Biochemist: The target is the ribonuclease VapC from Actinomycetes: MGRRAPGGRRDLRARRSADRRVGAGQAPVTATSRILLDTSVVIDMGSVDLGAHASAPAALSTVTIAELSYGLDVDDPVERLARSRRLERALTAFEILPFDVDAARLYGTLASLVRHNGRNPRPRRLDLQIAATAAAHRLPLLTRNPADFVDVVRVVEVIEI

The starting design is a 63-residue minibinder: MSKFKYDGFEFNDSEEEAFIYFAKATIAAQKRQGYSPKEIKEAIEAAYEFFKEFVKDKRERNQ

Co-folded model of the target and the binder:
């Protein structure tokens, strides 16, 4: 019964971008590795079936936490309570990955890919910041809205649920 | 009540409240998860820059 925090942090923070061979002992990162959830999955967590990913360790970007925190500003007190409870569960249930300098640099790259394909990155800014977090930490991104990430699948693995 | 100022960017009251809540919640979670104070500081500083962009983007849509 080993009890390890989801973010056995020093080990899980394997060298960023400097060495793509982090998993050199075993198979490449696959469906059994950690996953990053986008905000759409967190919002619908009670009604979403994670399927094959249900036992995978899950993480969130600090960008998702910011989005959920901003979303508490609603008029309906019952809805506000429900959103507050969801945010509190997310903060305790998942590792919260920093949006660090590497993620910020990757966001610039993702925004450029969106522009290169003739689309405006600004309406999807939060989505791209979350995808950049996944890319910086070399995690697949689980989403309810894979179309939002079509331009960046060269850089981040996107999994629909 | 005075507005939050870090680099001259001014949040209105609701924006400031949202950022402060975000910062407090994130710091608490990452401390519990064993991140160092330096790692947390860097993460909050980077997120602050993106929070400014989020606020600017929302203001533009509301004009």

How does it sit?

Structural biologist: The prediction cannot place it reliably on the target. All structures and binding outcomes here are computed, not measured.

Biochemist: What does Glu39Tyr do, in the binder's second helix?

Structural biologist: Glu39 has no assignable partner. The design ranks about level and remains unplaced, so we keep the start.

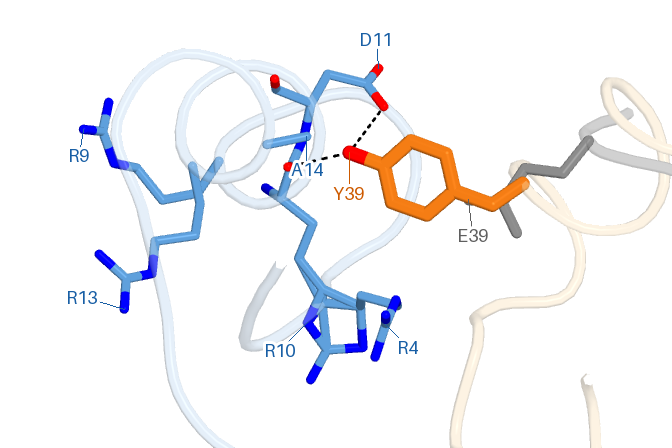
Glu39Tyr with target Arg9, Arg10 and Asp11; close-ups show old side chains gray, new ones orange and target residues blue. Here and below, any dashes link polar atoms that lie close in one sampled model; the description keeps to bonds found in a majority of the models.

Biochemist: And Phe22Ala, in the first helix?

Structural biologist: Phe22's contacts are also unknown. Removing its ring is a predicted loss, and the placement stays uncertain.

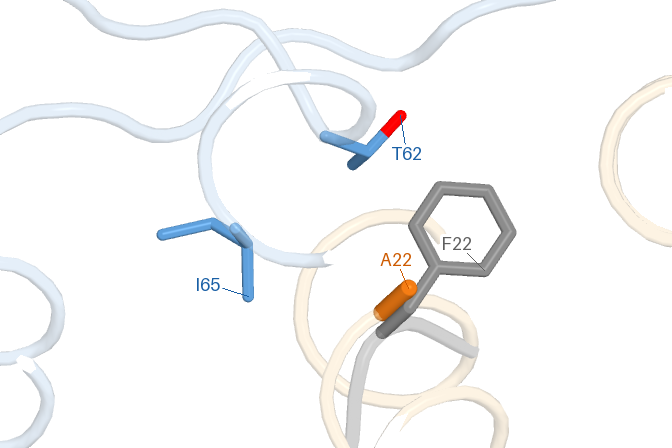
Phe22Ala with target Thr62 and Ile65, the old binder laid onto the new pose.

Biochemist: What about Tyr21Phe, next door?

Structural biologist: That takes the hydroxyl off a ring with no established partner. It ranks lower, with no dependable structure to explain why.

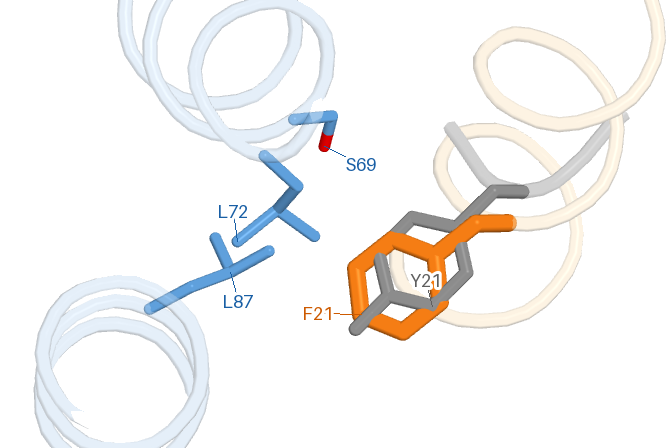
Tyr21Phe with target Ser69, Leu72 and Leu87.

Biochemist: Ala46Val?

Structural biologist: Ala46, in the second helix, has no known contacts either. The design is a poorer predicted binder and still unplaced. Valine suits helices less well than alanine, which might contribute.

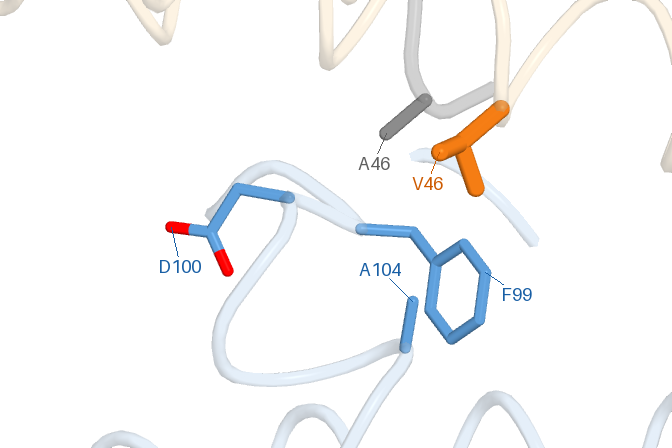
Ala46Val with target Phe99, Asp100 and Ala104.

Biochemist: How does Tyr21Ile/Gln33Asn fare?

Structural biologist: Both are first-helix positions without defined partners. The pair brings a large predicted gain and becomes the working design. The binder now settles, with Ile21 against target Ser69 and Leu87, and Asn33 grazing target Pro98. A branched aliphatic side chain may fit there better than a ring, though this design cannot separate the two changes.

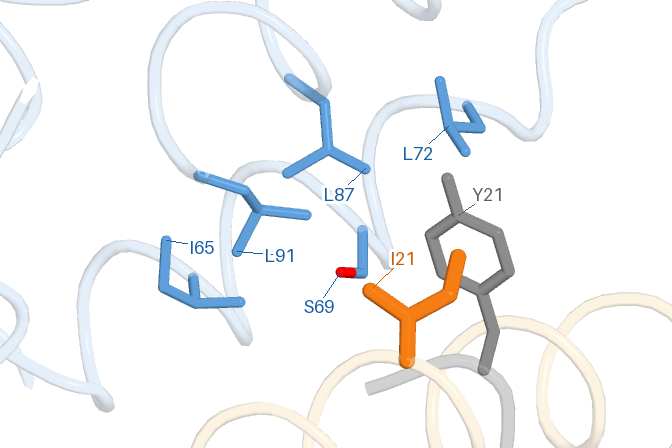
Tyr21Ile with target Ser69, Leu87 and Leu91.

Biochemist: From there, Phe22Met/Tyr35Asn?

Structural biologist: Phe22 rests on target Thr62 and Ala66, while Tyr35, in the loop between the helices, hydrogen-bonds to target Asp100. The design ranks far lower and loses its defined placement. Methionine lacks the flat ring and asparagine lacks tyrosine's reach, so either could be responsible.

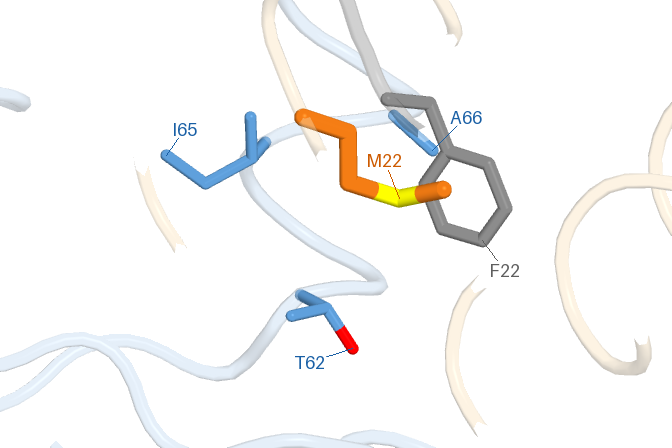
Phe22Met with target Thr62, Ile65 and Ala66.

Biochemist: What about Lys41Ala?

Structural biologist: Lys41, in the second helix, has no lasting hold on the target. This is a far better predicted binder and our new working design. Ala41 makes no contact either, so the interface doesn't explain it. Alanine may steady the helix, or losing a positive charge may suit this arginine-rich target.

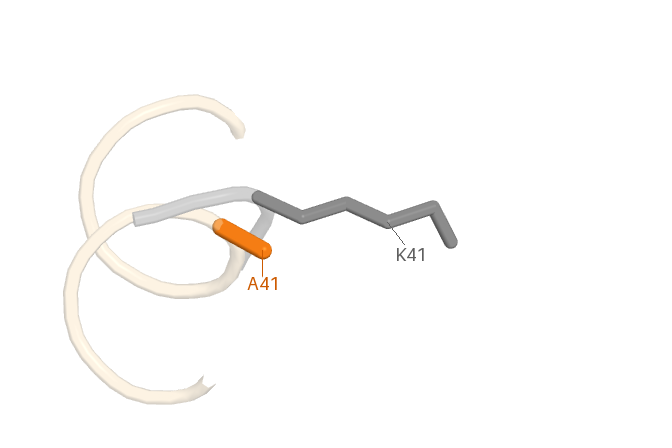
Lys41Ala, with no target residue close enough to draw.

Biochemist: And Asn33Gln, restoring the original residue?

Structural biologist: Asn33 only brushes target Ile96, Leu97, Pro98 and His137. The reversal ranks higher and is carried forward. Gln33 lies properly against Pro98, probably thanks to its extra methylene. This suggests that Ile21 drove the earlier paired gain.

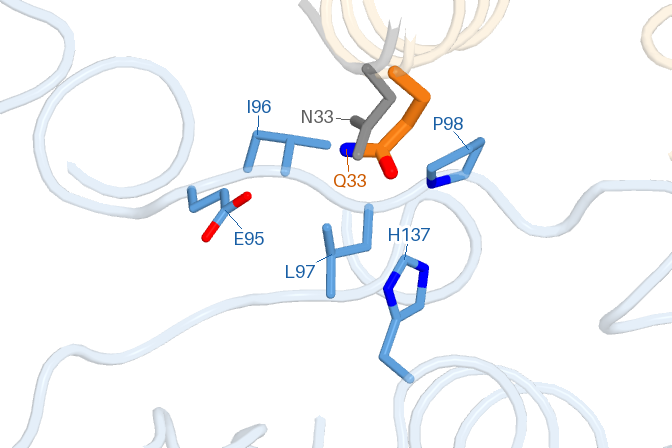
Asn33Gln with target Ile96, Leu97, Pro98 and His137.

Biochemist: What happens with Asp13Glu/Lys38Glu/Glu49Asn?

Structural biologist: Asp13 is in the first helix, the others in the second, and none engages the target. Predicted binding is essentially unchanged, so the working design stands. The replacements find no partners either.

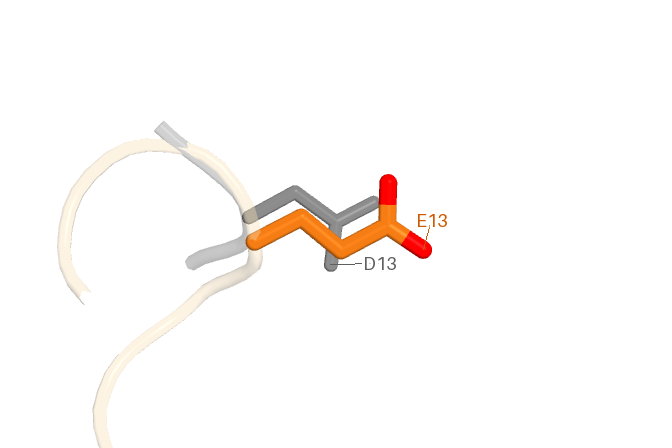
Asp13Glu, with no target residue near enough to show.

Biochemist: And Phe22Val/Phe54Asp?

Structural biologist: Phe22 covers target Thr62 and Ala66. Phe54, in the second helix, nestles among target Ala66, Glu67, Tyr70 and Leu126. The result is a large predicted loss, and the binder can no longer be placed. Valine may leave a gap, and aspartate would bring negative charge beside Glu67, but their shares are unknown.

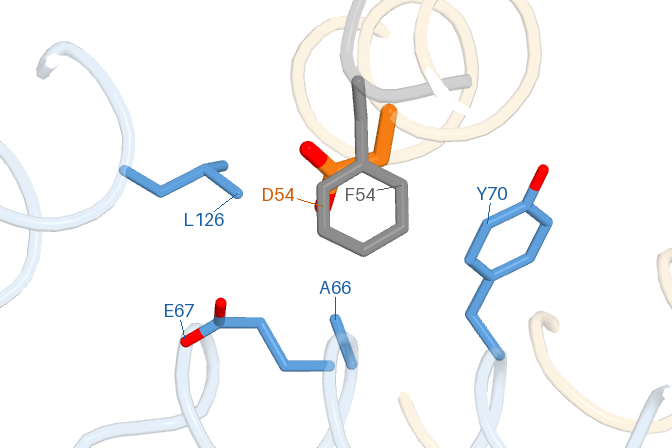
Phe54Asp with target Ala66, Glu67, Tyr70 and Leu126.

Biochemist: What does Ala43Thr do?

Structural biologist: Ala43, in the second helix, stays clear of the target. The design ranks lower and is set aside. Thr43 finds no partner here, so contacts offer no explanation.

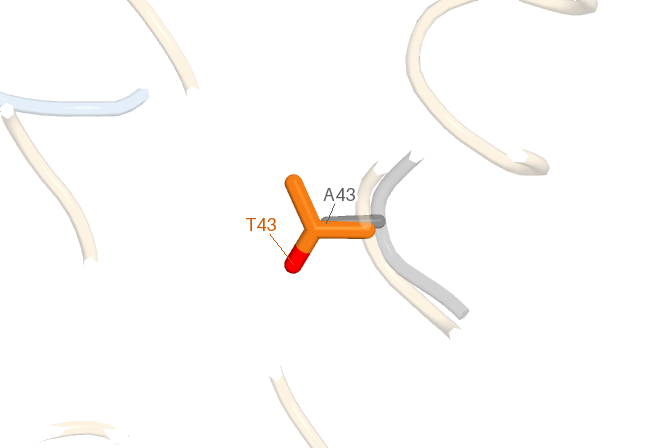
Ala43Thr, with no target residue within drawing range.

Biochemist: Arg32Gln?

Structural biologist: Arg32, late in the first helix, just skims target Ile96. The ranking hardly moves, and we keep arginine. Glutamine gives up that touch, which seems to matter little.

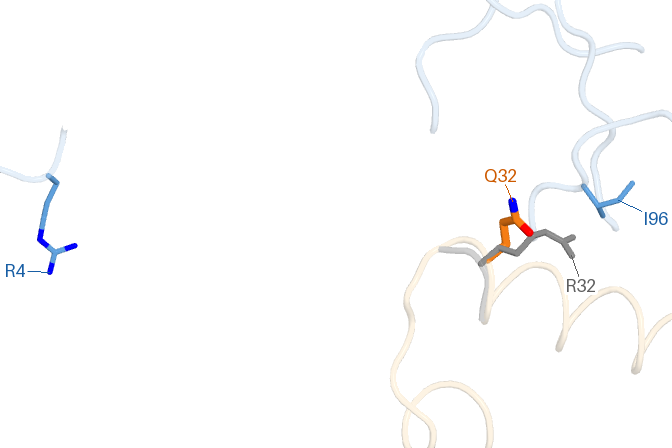
Arg32Gln with target Arg4 and Ile96.

Biochemist: And Glu17Asp, earlier in that helix?

Structural biologist: Glu17 has no regular partner. The prediction is a draw, so glutamate stays. Asp17 is likewise unengaged, and a new hydrogen bond from binder Arg61 to the backbone of target Pro123 brings no evident benefit.

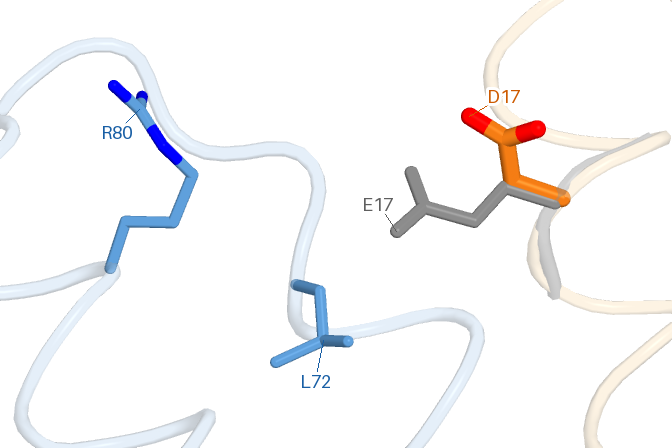
Glu17Asp with target Leu72 and Arg80.

Biochemist: What about Ala29Phe?

Structural biologist: Ala29, in the first helix, sits against target Ile96 and Pro98. Phenylalanine makes a poorer predicted binder. The ring meets Leu97 and Pro98, but the binder shifts: its Gln30 and Gln33 leave Pro98, and Tyr35 loses its hydrogen bond to Asp100. Binder Arg61 gains one to the backbone of target Arg122, apparently too little to compensate. The ring is probably too bulky for so close an approach.

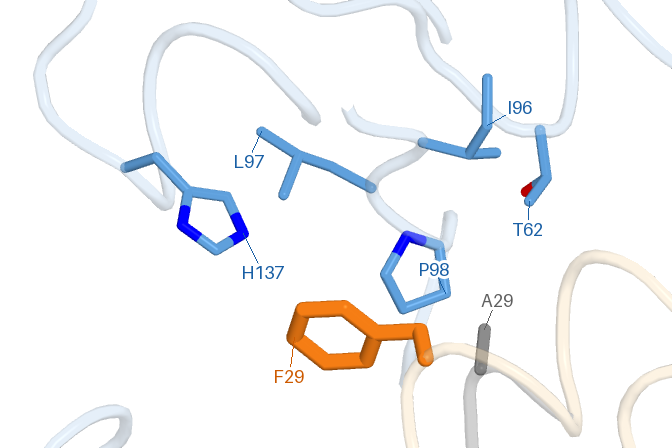
Ala29Phe with target Ile96, Leu97 and Pro98.

Biochemist: How about Gln30Ser/Glu39Gln/Ala43Thr?

Structural biologist: Gln30 leans on target Pro98, while Glu39 and Ala43 are off the interface. Together they give a predicted gain and become the working design. Ser30 only grazes Pro98 and Gln39 stays free, but Thr43 now meets target Asp100.

Elsewhere, binder Tyr35 settles onto Pro98, Phe50 reaches target Ala66, and Glu53 forms a salt bridge with target Arg125, while Ala18 loses a backbone hydrogen bond to target Ser69. The smaller serine may let the binder reseat. Since Ala43Thr alone ranks lower, any benefit from it seems to depend on its companions.

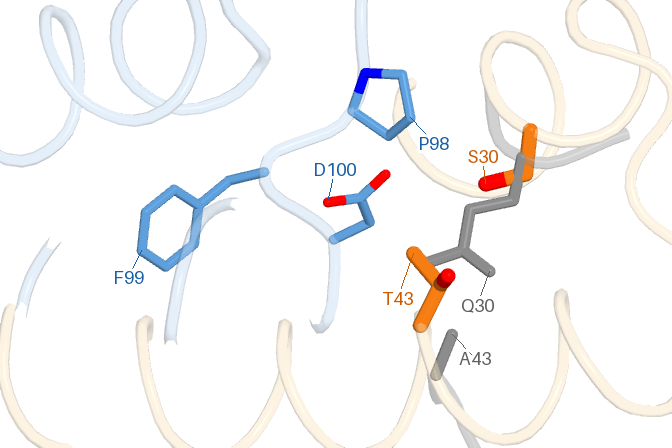
Ala43Thr and Gln30Ser with target Pro98, Phe99 and Asp100.

Biochemist: And Phe54Lys?

Structural biologist: Phe54 still fills the site formed by target Ala66, Glu67, Tyr70 and Leu126. With lysine, the design ranks far lower. Lys54 keeps only Tyr70, and binder Ala18 picks up that residue too. Both charged replacements appear in designs with large predicted losses, suggesting that the site needs a broad nonpolar surface, despite Glu67.

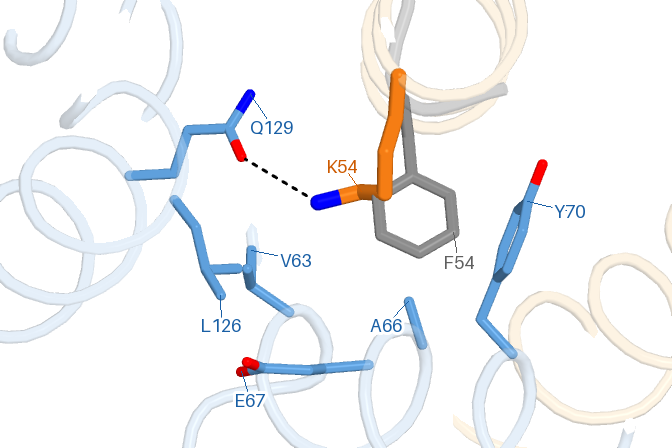
Phe54Lys with target Ala66, Glu67, Tyr70 and Leu126.

Biochemist: Which design is best overall?

Structural biologist: The one carrying Tyr21Ile/Gln30Ser/Glu39Gln/Lys41Ala/Ala43Thr. It is a far better predicted binder than the start, with a confidently modelled interface.

Its sequence is: MSKFKYDGFEFNDSEEEAFIIFAKATIAASKRQGYSPKQIAETIEAAYEFFKEFVKDKRERNQ

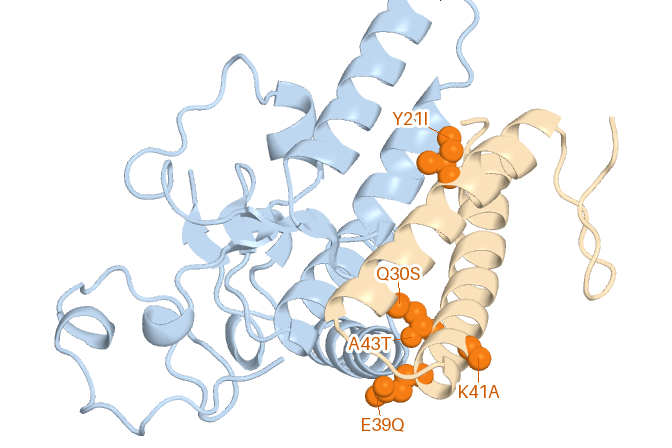
The final complex, target pale blue and binder pale orange, with side chains that differ from the start as orange spheres.

Biochemist: So what does this target want from a binder?

Structural biologist: The predictions favor a nonpolar core against the target helix running from Thr62 to Tyr70. The binder supplies it with aliphatic Ile21 and the rings of Phe22, Phe50, Phe51 and Phe54, with Phe50 and Phe54 also reaching target Leu126.

Along target Ile96 to Asp100, they favor a small residue at binder position 29 and glutamine over asparagine at 33, with Tyr35 hydrogen-bonding to Asp100. At the rim, the binder's acidic Glu53, Asp57 and Glu60 pair with target Arg122 or Arg125, and its Ser14 hydrogen-bonds to target Asp73, though no change tests these directly. Away from the interface, alanine is preferred to lysine at 41, and Ser30, Gln39 and Thr43 are supported only as a set.

The predictions argue against an aromatic ring at 21, bulk at 29, charge at 54 and, less cleanly, replacing Phe22.